The starting design, a 125-residue nanobody, sat against a largely helical face of its target, the eukaryotic small ribosomal subunit protein uS9.

Target sequence: MPSKGPLQSVQVFGRKKTATAVAHCKRGNGLIKVNGRPLEMIEPRTLQYKLLEPVLLLGKERFAGVDIRVRVKGGGHVAQIYAIRQSISKALVAYYQKYICEFMACLVHIVRPISKN

Starting nanobody: QVQLVESGGGSVQAGGSLRLSCAASGSTSRINIYGWFRQAPGKEREGVAALERGLGLTYYADSVKGRFTVSLDNAKNTVYLQMNSLKPEDTALYYCAALASKYPYPYPEDESVYWGQGTQVTVSA

Backbone model:
């Protein structure tokens, strides 16, 4: 069922050493991509488990309603993996923090939105 | 349908503590957010604290940060507001509210807000 009004979305950053990952999270159907590729295709494969850690820790159902698209650059492969992992976790948290803030704002006059890091 | 019943209000001296409870019944599995709101005489209703059920994320108004804590007992479908270091300015009628919708995304047609009747909190100097 389509939503009327503005789409909820957030943008966050993950970093490790010189690697920087930018994650965009919006309402969606559970898609997670990094630089246009599925999460499962990210090298090195020996560290692929670390990319799945946010999904395992935060619960798969929490990701089912969002699409997360990550762009990563800089650093080496290992640093990029950690930056991506951080960005995915931050994106989900920021998305739901905005959801709480909008709930509080819609029911009363709330002058300040919830702060995110 | 969701029903909310608040309890735990009362009178206390400044510096004291109270714990409010909000028991939810009915279609409680559909609740995504529990919220606490308050309204003092002659003032607009204001948000106090909220808890997102899935991730356990919380929100606090600046005026209560560090003093109030929201928590949830999923087994009892009861949300609590622990209020410490109470001030006369905290005197108000406190309401529990719940947003019921299918997680993970809100649809306007799929979300409903439910309110309790409120419980009075009075803090004397």
């Amino acid at each position: 069922m389509p939503s009327k009004g503005p789409l909820q979305s957030v943008q966050v950053f993950g970093r490790k050493k010189t690697a920087t990952a930018v994650a965009h999270c919006k309402r969606g159907n559970g898609l997670i991509k990094v630089n246009g590729r599925p999460l499962e295709m990210i090298e090195p494969r020996t560290l692929q488990y670390k990319l799945l850690e946010p999904v395992l820790l935060l619960g798969k159902e929490r990701f089912a309603g969002v699409d997360i698209r990550v762009r990563v650059k800089g650093g080496g492969h290992v640093a990029q993996i950690y930056a991506i992992r951080q960005s995915i976790s931050k994106a989900l948290v920021a998305y739901y923090q905005k959801y709480i803030c909008e709930f509080m704002a819609c029911l009363v006059h709330i002058v300040r939105p919830i702060s995110k890091n | 349908q969701v029903q909310l019943v608040e309890s735990g209000g009362g009178s206390v001296q400044a510096g004291g503590s109270l714990r409010l409870s909000c028991a939810a019944s009915g279609s409680t599995s559909r609740i995504n957010i529990y919220g606490w709101f308050r309204q003092a005489p002659g003032k607009e209703r204001e948000g106090v604290a909220a808890l997102e059920r899935g991730l356990g994320l919380t929100y606090y108004a600046d005026s209560v940060k560090g003093r109030f804590t929201v928590s949830l007992d999923n087994a009892k479908n009861t949300v609590y507001l622990q209020m410490n270091s109470l001030k006369p300015e905290d005197t108000a009628l406190y309401y529990c509210a719940a947003l019921a919708s299918k997680y993970p995304y809100p649809y306007p047609e799929d979300e409903s807000v439910y309110w309790g009747q409120g419980t009075q909190v009075t803090v004397s100097a």

CDR2 lay against the target's Tyr96, Ile100 and Met104, CDR1 and CDR3 met Tyr99 and Phe103, and the framework covered neighboring hydrophobic residues. Three-letter names here denote target residues, binder residues are spelled out, and numbering is sequential along each chain. All structures were modeled, and every verdict on binding was a prediction drawn from the computed interface, not a measurement.

The first round changed tyrosine 103 to glycine and tyrosine 105 to serine in CDR3. The former had no steady contact, and the latter grazed Gly28. The prediction read as probably no real difference in affinity. The pose shifted and neither replacement engaged the target, suggesting that these rings had contributed little.

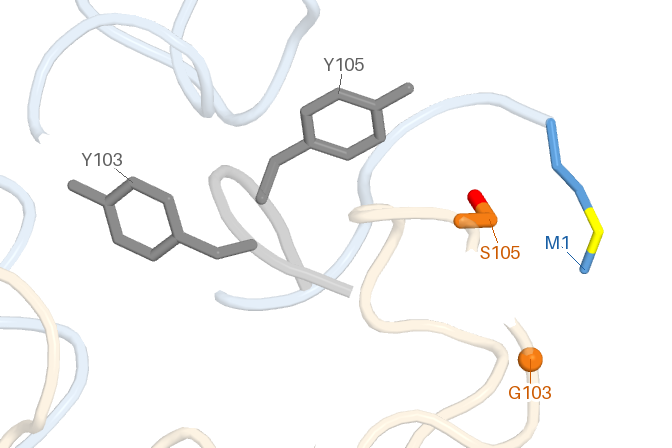
Tyrosine 103 to glycine and tyrosine 105 to serine, with old side chains gray, new ones orange and target Met1 blue. In every panel, a dashed line is a polar contact in that particular model; a bond that most other predictions lack is treated as absent in the text.

Round two changed leucine 55 to arginine in CDR2, where the leucine lay against Leu58 and Tyr96, and the idle tyrosine 103 to glutamine. The predicted consequence was that binding worsened. No reliable pose emerged, though a charge would plausibly be costly among those hydrophobic neighbors.

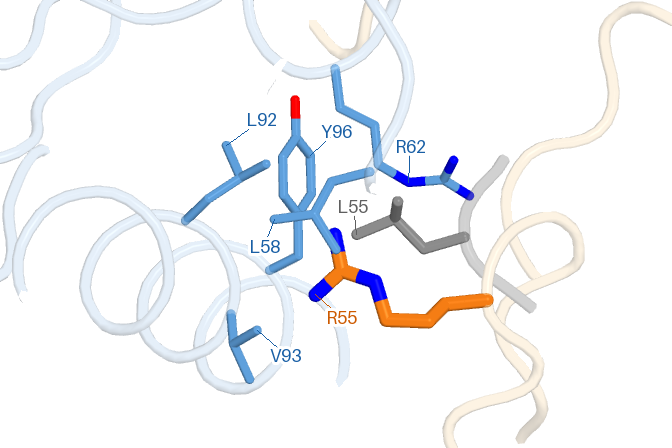
Leucine 55 to arginine, with target Leu58, Arg62 and Tyr96.

Round three combined asparagine 32 to valine in CDR1 with tyrosine 105 to asparagine and proline 106 to leucine in CDR3. The original asparagine brushed Tyr99, the tyrosine brushed Gly28, and the proline had no steady partner. Relative to the start, the modeled association was essentially unaltered. Asparagine 105 met Gly65 and leucine 106 reached Tyr96 and Tyr99, but the added contact brought no evident benefit.

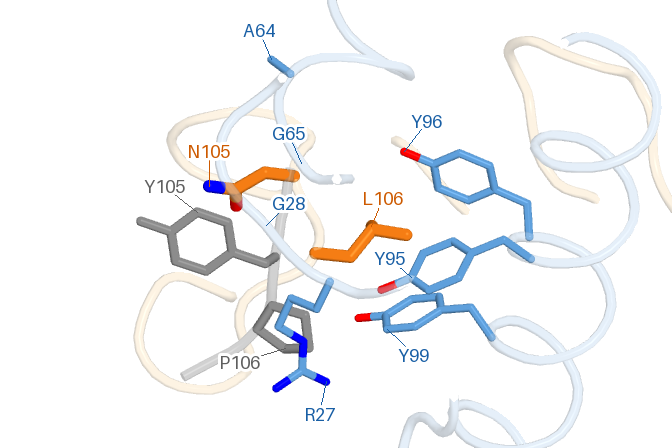
Tyrosine 105 to asparagine and proline 106 to leucine, with target Gly65, Tyr96 and Tyr99.

Round four changed arginine 53 to alanine and glycine 54 to aspartate, both at CDR2 sites skimming Arg62, and the unengaged proline 106 to isoleucine. Benchmarked against the start, the variant ranked lower for predicted binding. It could not be placed with confidence, so no contacts explained the loss.

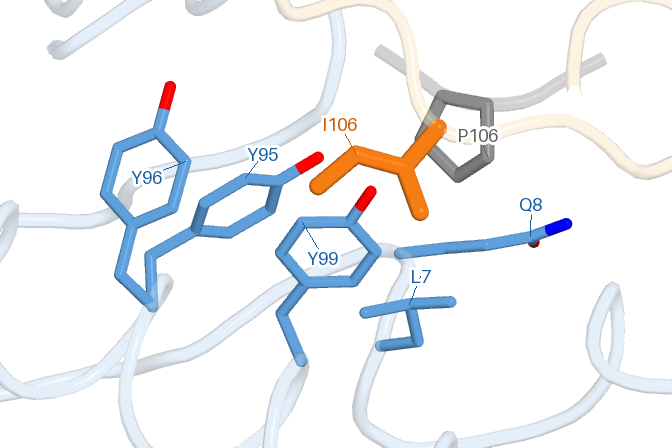
Proline 106 to isoleucine, with target Tyr95, Tyr96 and Tyr99.

Round five changed leucine 51 to glutamate, at a CDR2 site without steady contact, and leucine 99 to arginine, where CDR3 rested on Tyr99 and Phe103. In this variant, the computed bond with the target was stronger, and both mutations were kept. Glutamate 51 found no partner, while arginine 99 retained both aromatic neighbors in a shifted pose. Arginine can lie favorably against aromatic rings, but neither mutation was tested alone.

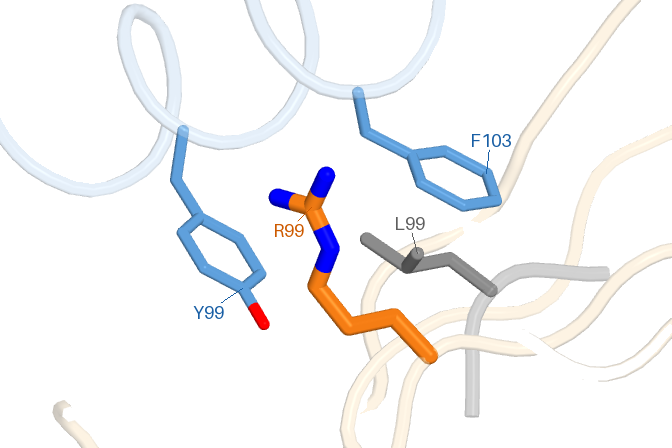
Leucine 99 to arginine, with target Tyr99 and Phe103.

Round six changed alanine 50 to valine in CDR2 and glutamate 109 to tyrosine in CDR3, replacing residues that touched Met104 and Arg27, respectively. The pair was predicted to be binding-neutral and was not kept. Valine additionally reached Ile100 and Phe103, and tyrosine stayed on Arg27, but leucine 57 left Gln97, perhaps offsetting any gain.

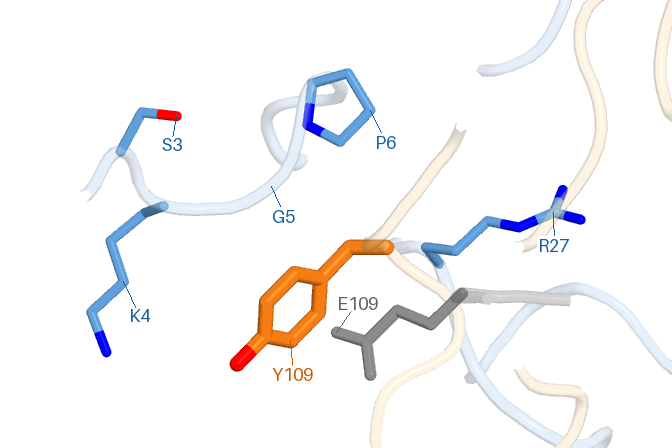
Glutamate 109 to tyrosine, with target Lys4, Pro6 and Arg27.

Round seven changed glycine 35 to tyrosine in CDR1 and glycine 54 to aspartate. The first glycine grazed Phe103, and the second hydrogen-bonded to Arg62 through its backbone. The model pointed to a probable loss in affinity. Without a dependable pose, crowding by the new ring was only a conjecture, and the aspartate had also appeared in an earlier loss.

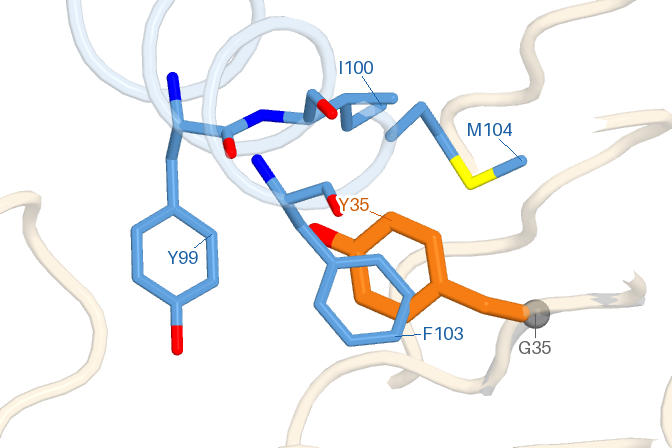
Glycine 35 to tyrosine, laid onto the earlier pose, with target Phe103 and Met104.

Round eight changed isoleucine 33 to valine in CDR1 and glutamate 52 to tyrosine in CDR2. The isoleucine touched Tyr99, Ile100 and Phe103, and the glutamate touched Tyr96 and Ile100. The computed result was that binding held, and the round-five design stayed. Both positions lost Ile100 and leucine 55 lost some packing, for which the new tyrosine's contact with Tyr99 may have compensated.

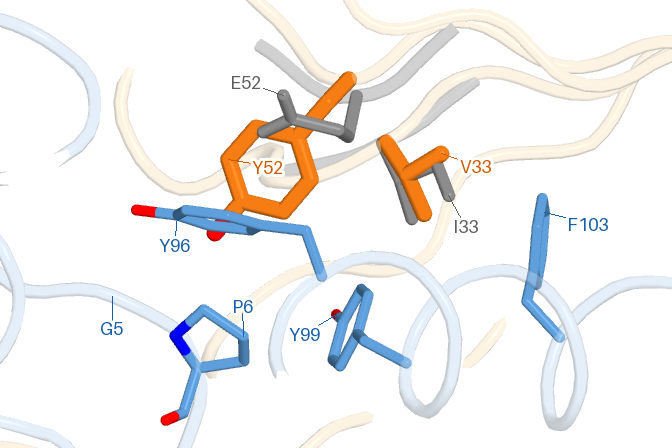
Isoleucine 33 to valine and glutamate 52 to tyrosine, with target Tyr96, Tyr99 and Phe103.

Round nine changed proline 108 to tyrosine, at a CDR3 position that scarcely reached Gly65. Relative to the best design so far, the mutation strengthened the predicted association and was carried forward. The tyrosine lay against Gln8, Tyr95 and Tyr99 and hydrogen-bonded to the backbone of Tyr99. Nearby, tyrosine 105 settled on Ala64 and Gly65, and proline 106 on Tyr96. A broad ring with a polar tip apparently anchored the loop to the target's aromatic patch.

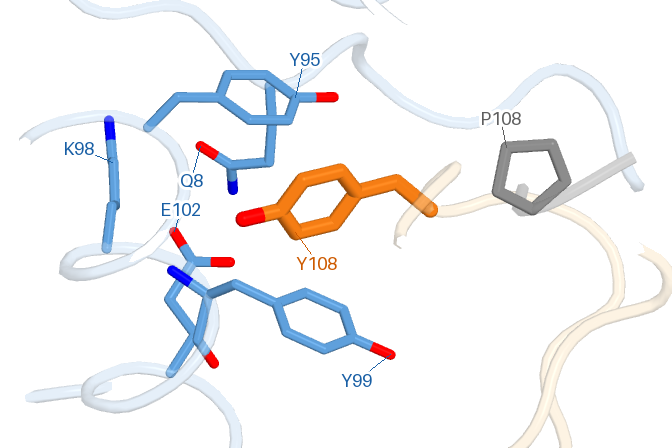
Proline 108 to tyrosine, with target Gln8, Tyr95 and Tyr99.

Round ten changed alanine 97 to phenylalanine, tyrosine 105 to leucine and tyrosine 108 to asparagine, all in CDR3. The alanine skimmed Phe103 and Leu107, and the tyrosines held the contacts just described. Benchmarked against the best design so far, the variant ranked lower for modeled binding. Phenylalanine met Phe103, Met104 and Leu107, leucine met Tyr96 and Tyr99, and asparagine hydrogen-bonded to Arg27. However, the pose moved and CDR1 lost packing on Tyr99 and Ile100, which, with the missing ring at 108, probably outweighed these additions.

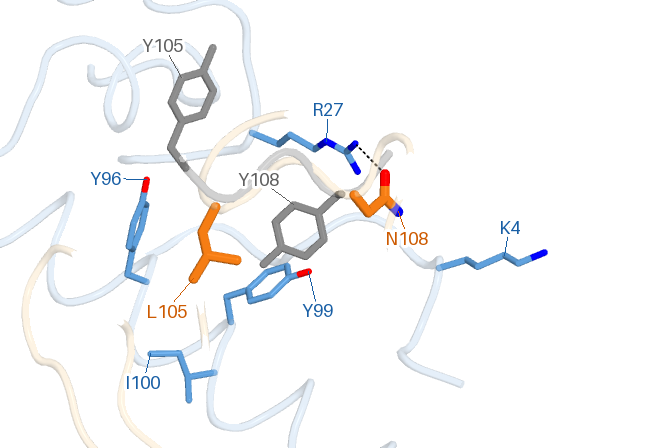
Tyrosine 108 to asparagine and tyrosine 105 to leucine, with target Arg27, Tyr96 and Tyr99.

Round eleven changed glycine 54 to serine, leucine 55 to arginine and, in CDR3, tyrosine 107 to aspartate. The glycine bonded to Arg62, the tyrosine leaned on Arg27, and the leucine sat among Leu58, Arg62, Leu92, Val93 and Tyr96. In this variant, the predicted bond with the target was far weaker. No trustworthy pose was found. Arginine 55 was again a suspect, since the site was mostly hydrophobic and already bordered by a positive charge.

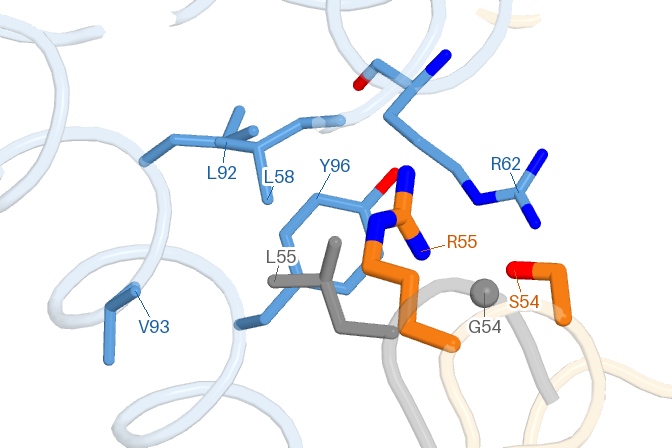
Leucine 55 to arginine and glycine 54 to serine, laid onto the earlier pose, with target Arg62, Leu92 and Tyr96.

Round twelve changed only leucine 55 to valine, within that same cluster. The mutation was a predicted loss for binding. Valine retained only Tyr96, and the shifted pose gave up the bond from glycine 54 to Arg62 and the packing of tyrosine 105. Hydrophobicity alone seemed insufficient without leucine's reach.

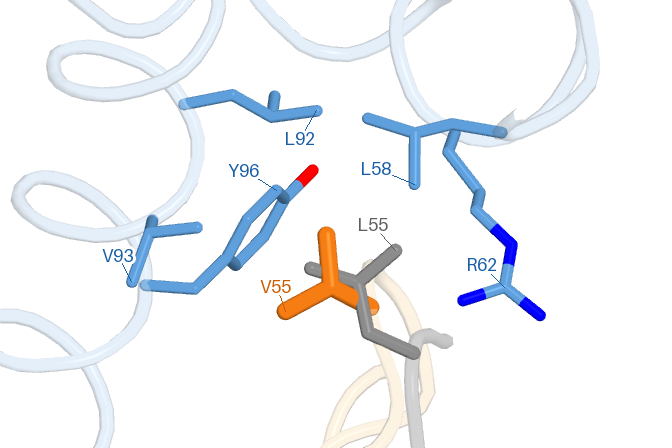
Leucine 55 to valine, with target Leu58, Leu92, Val93 and Tyr96.

Round thirteen changed glycine 54 to leucine, at the backbone link to Arg62. The calculation suggested no real difference in affinity, and the mutation was set aside. Leucine preserved the link and lay against Arg62 and Tyr96, but tyrosine 108 lost its hydrogen bond and valine 113 left Leu107, possibly an even trade.

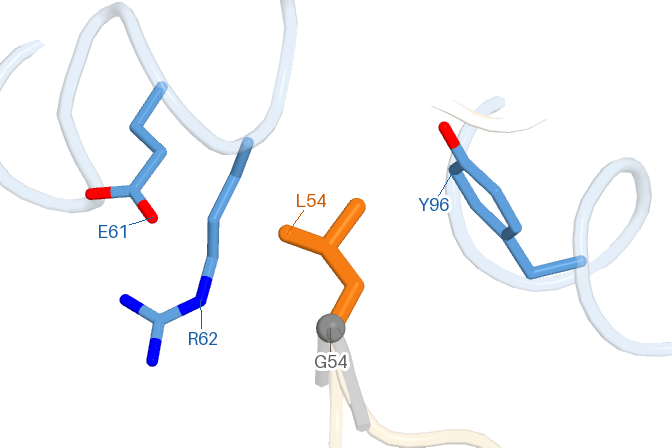
Glycine 54 to leucine, with target Glu61, Arg62 and Tyr96.

Round fourteen changed arginine 99 to leucine, tyrosine 105 to serine and tyrosine 107 to serine. The arginine touched Tyr99 and Phe103, the first tyrosine Ala64 and Gly65, and the second Arg27. The modeled consequence was poorer binding. Leucine kept arginine's partners, serine 105 met Arg62, and serine 107 only grazed Tyr99. Tyrosine 108 lost Tyr95 and its hydrogen bond, hinting that it depended on the surrounding loop.

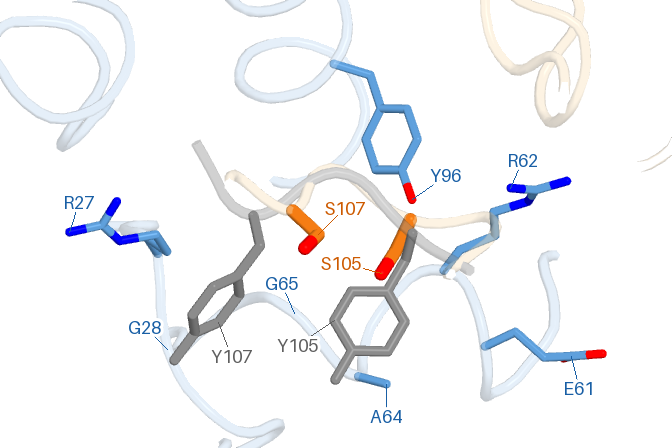
Tyrosines 105 and 107 to serine, with target Arg27, Arg62, Ala64 and Gly65.

Round fifteen changed glycine 35 to tryptophan and alanine 97 to leucine. Both original residues lightly touched Phe103, and the alanine also brushed Leu107. Relative to the best design so far, the pair greatly weakened the computed association. No convincing pose remained, perhaps because small residues here had left room for the target helix.

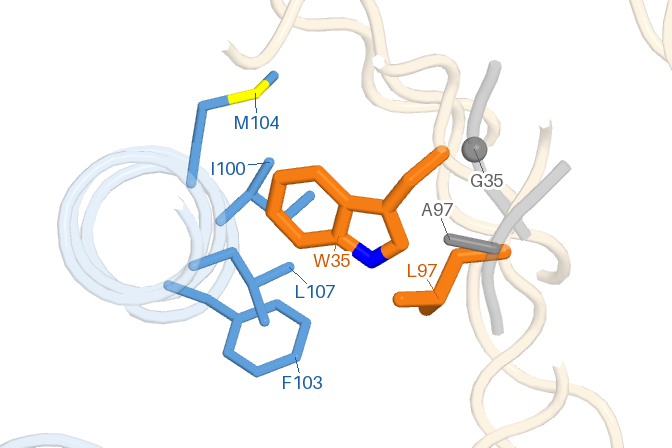
Glycine 35 to tryptophan and alanine 97 to leucine, with target Phe103, Met104 and Leu107.

Round sixteen changed glycine 35 to alanine, beside Phe103, and tyrosine 108 to glycine, where the ring touched Gln8, Tyr95 and Tyr99. Benchmarked against the best design so far, the variant ranked far lower for predicted binding. Alanine fitted against Phe103 and Met104, but glycine 108 merely brushed Lys4. As the pose shifted, glutamate 52 gained a salt bridge to Arg62, while glycine 54 lost its hydrogen bond and leucine 55 left Leu92. Removal of the aromatic anchor was a likely cause, though not an isolated one.

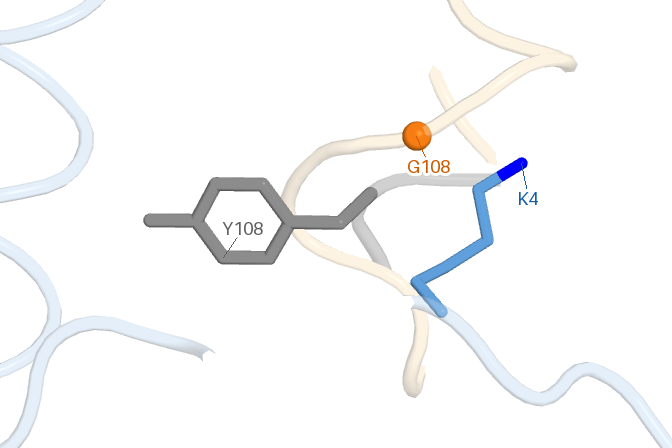
Tyrosine 108 to glycine, with target Lys4.

Round seventeen changed alanine 50 to glycine, glycine 54 to leucine and tyrosine 108 to tryptophan. The alanine rested on Met104, the glycine bonded to Arg62, and the tyrosine held Gln8, Tyr95 and Tyr99. In this variant, the modeled bond with the target was stronger, and all three mutations were kept. In a shifted pose, tryptophan spanned Arg27, Gly65, Tyr95, Tyr96 and Tyr99 and hydrogen-bonded to the backbone of Gly65. Leucine 54 covered Arg62 and Tyr96, glycine 50 skimmed Ile100 and Met104, and threonine 58 and tyrosine 105 gained hydrogen bonds. The larger ring was a plausible contributor, since leucine 54 alone had been neutral, but the effects could not be separated.

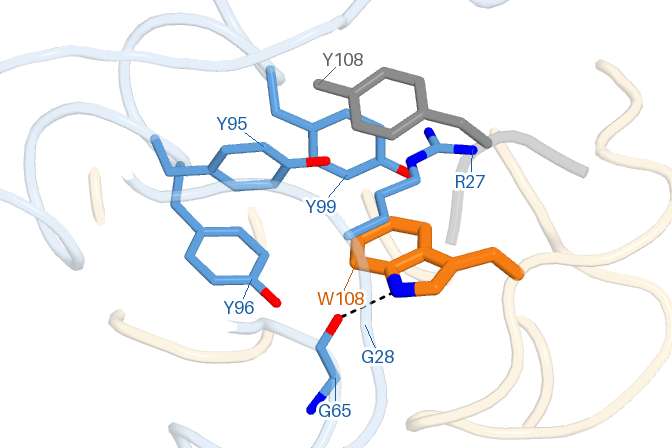
Tyrosine 108 to tryptophan, with target Arg27, Gly65, Tyr95, Tyr96 and Tyr99.

That design was the best overall, with a confidently modeled interface and far better predicted binding than the start. It carried glycine 50, glutamate 51, leucine 54, arginine 99 and tryptophan 108.

Final nanobody: QVQLVESGGGSVQAGGSLRLSCAASGSTSRINIYGWFRQAPGKEREGVAGEERLLGLTYYADSVKGRFTVSLDNAKNTVYLQMNSLKPEDTALYYCAARASKYPYPYWEDESVYWGQGTQVTVSA

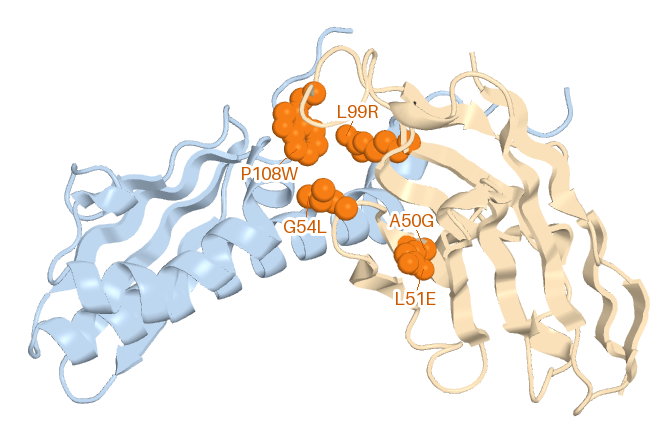
The final complex, with the target pale blue, the binder pale orange and the side chains changed from the start as orange spheres.

The predictions favored a binder that covered the target's aromatic and hydrophobic face from Tyr95 to Met104. The clearest preferences were for a large aromatic able to hydrogen-bond at binder position 108, and for leucine's reach at 55, toward Leu92, Val93 and Tyr96. Isoleucine 33, phenylalanine 37, leucine 57, tyrosine 59 and arginine 99 supplied further packing, while tyrosine 105, glutamate 111 and the backbone at 54 and 58 made polar links. The predictions disfavored shortening leucine 55 and, on the less certain evidence of combined mutations, arginine at 55, aspartate at 54, bulk at 35 and 97, and stripping the CDR3 tyrosines once they had engaged the target.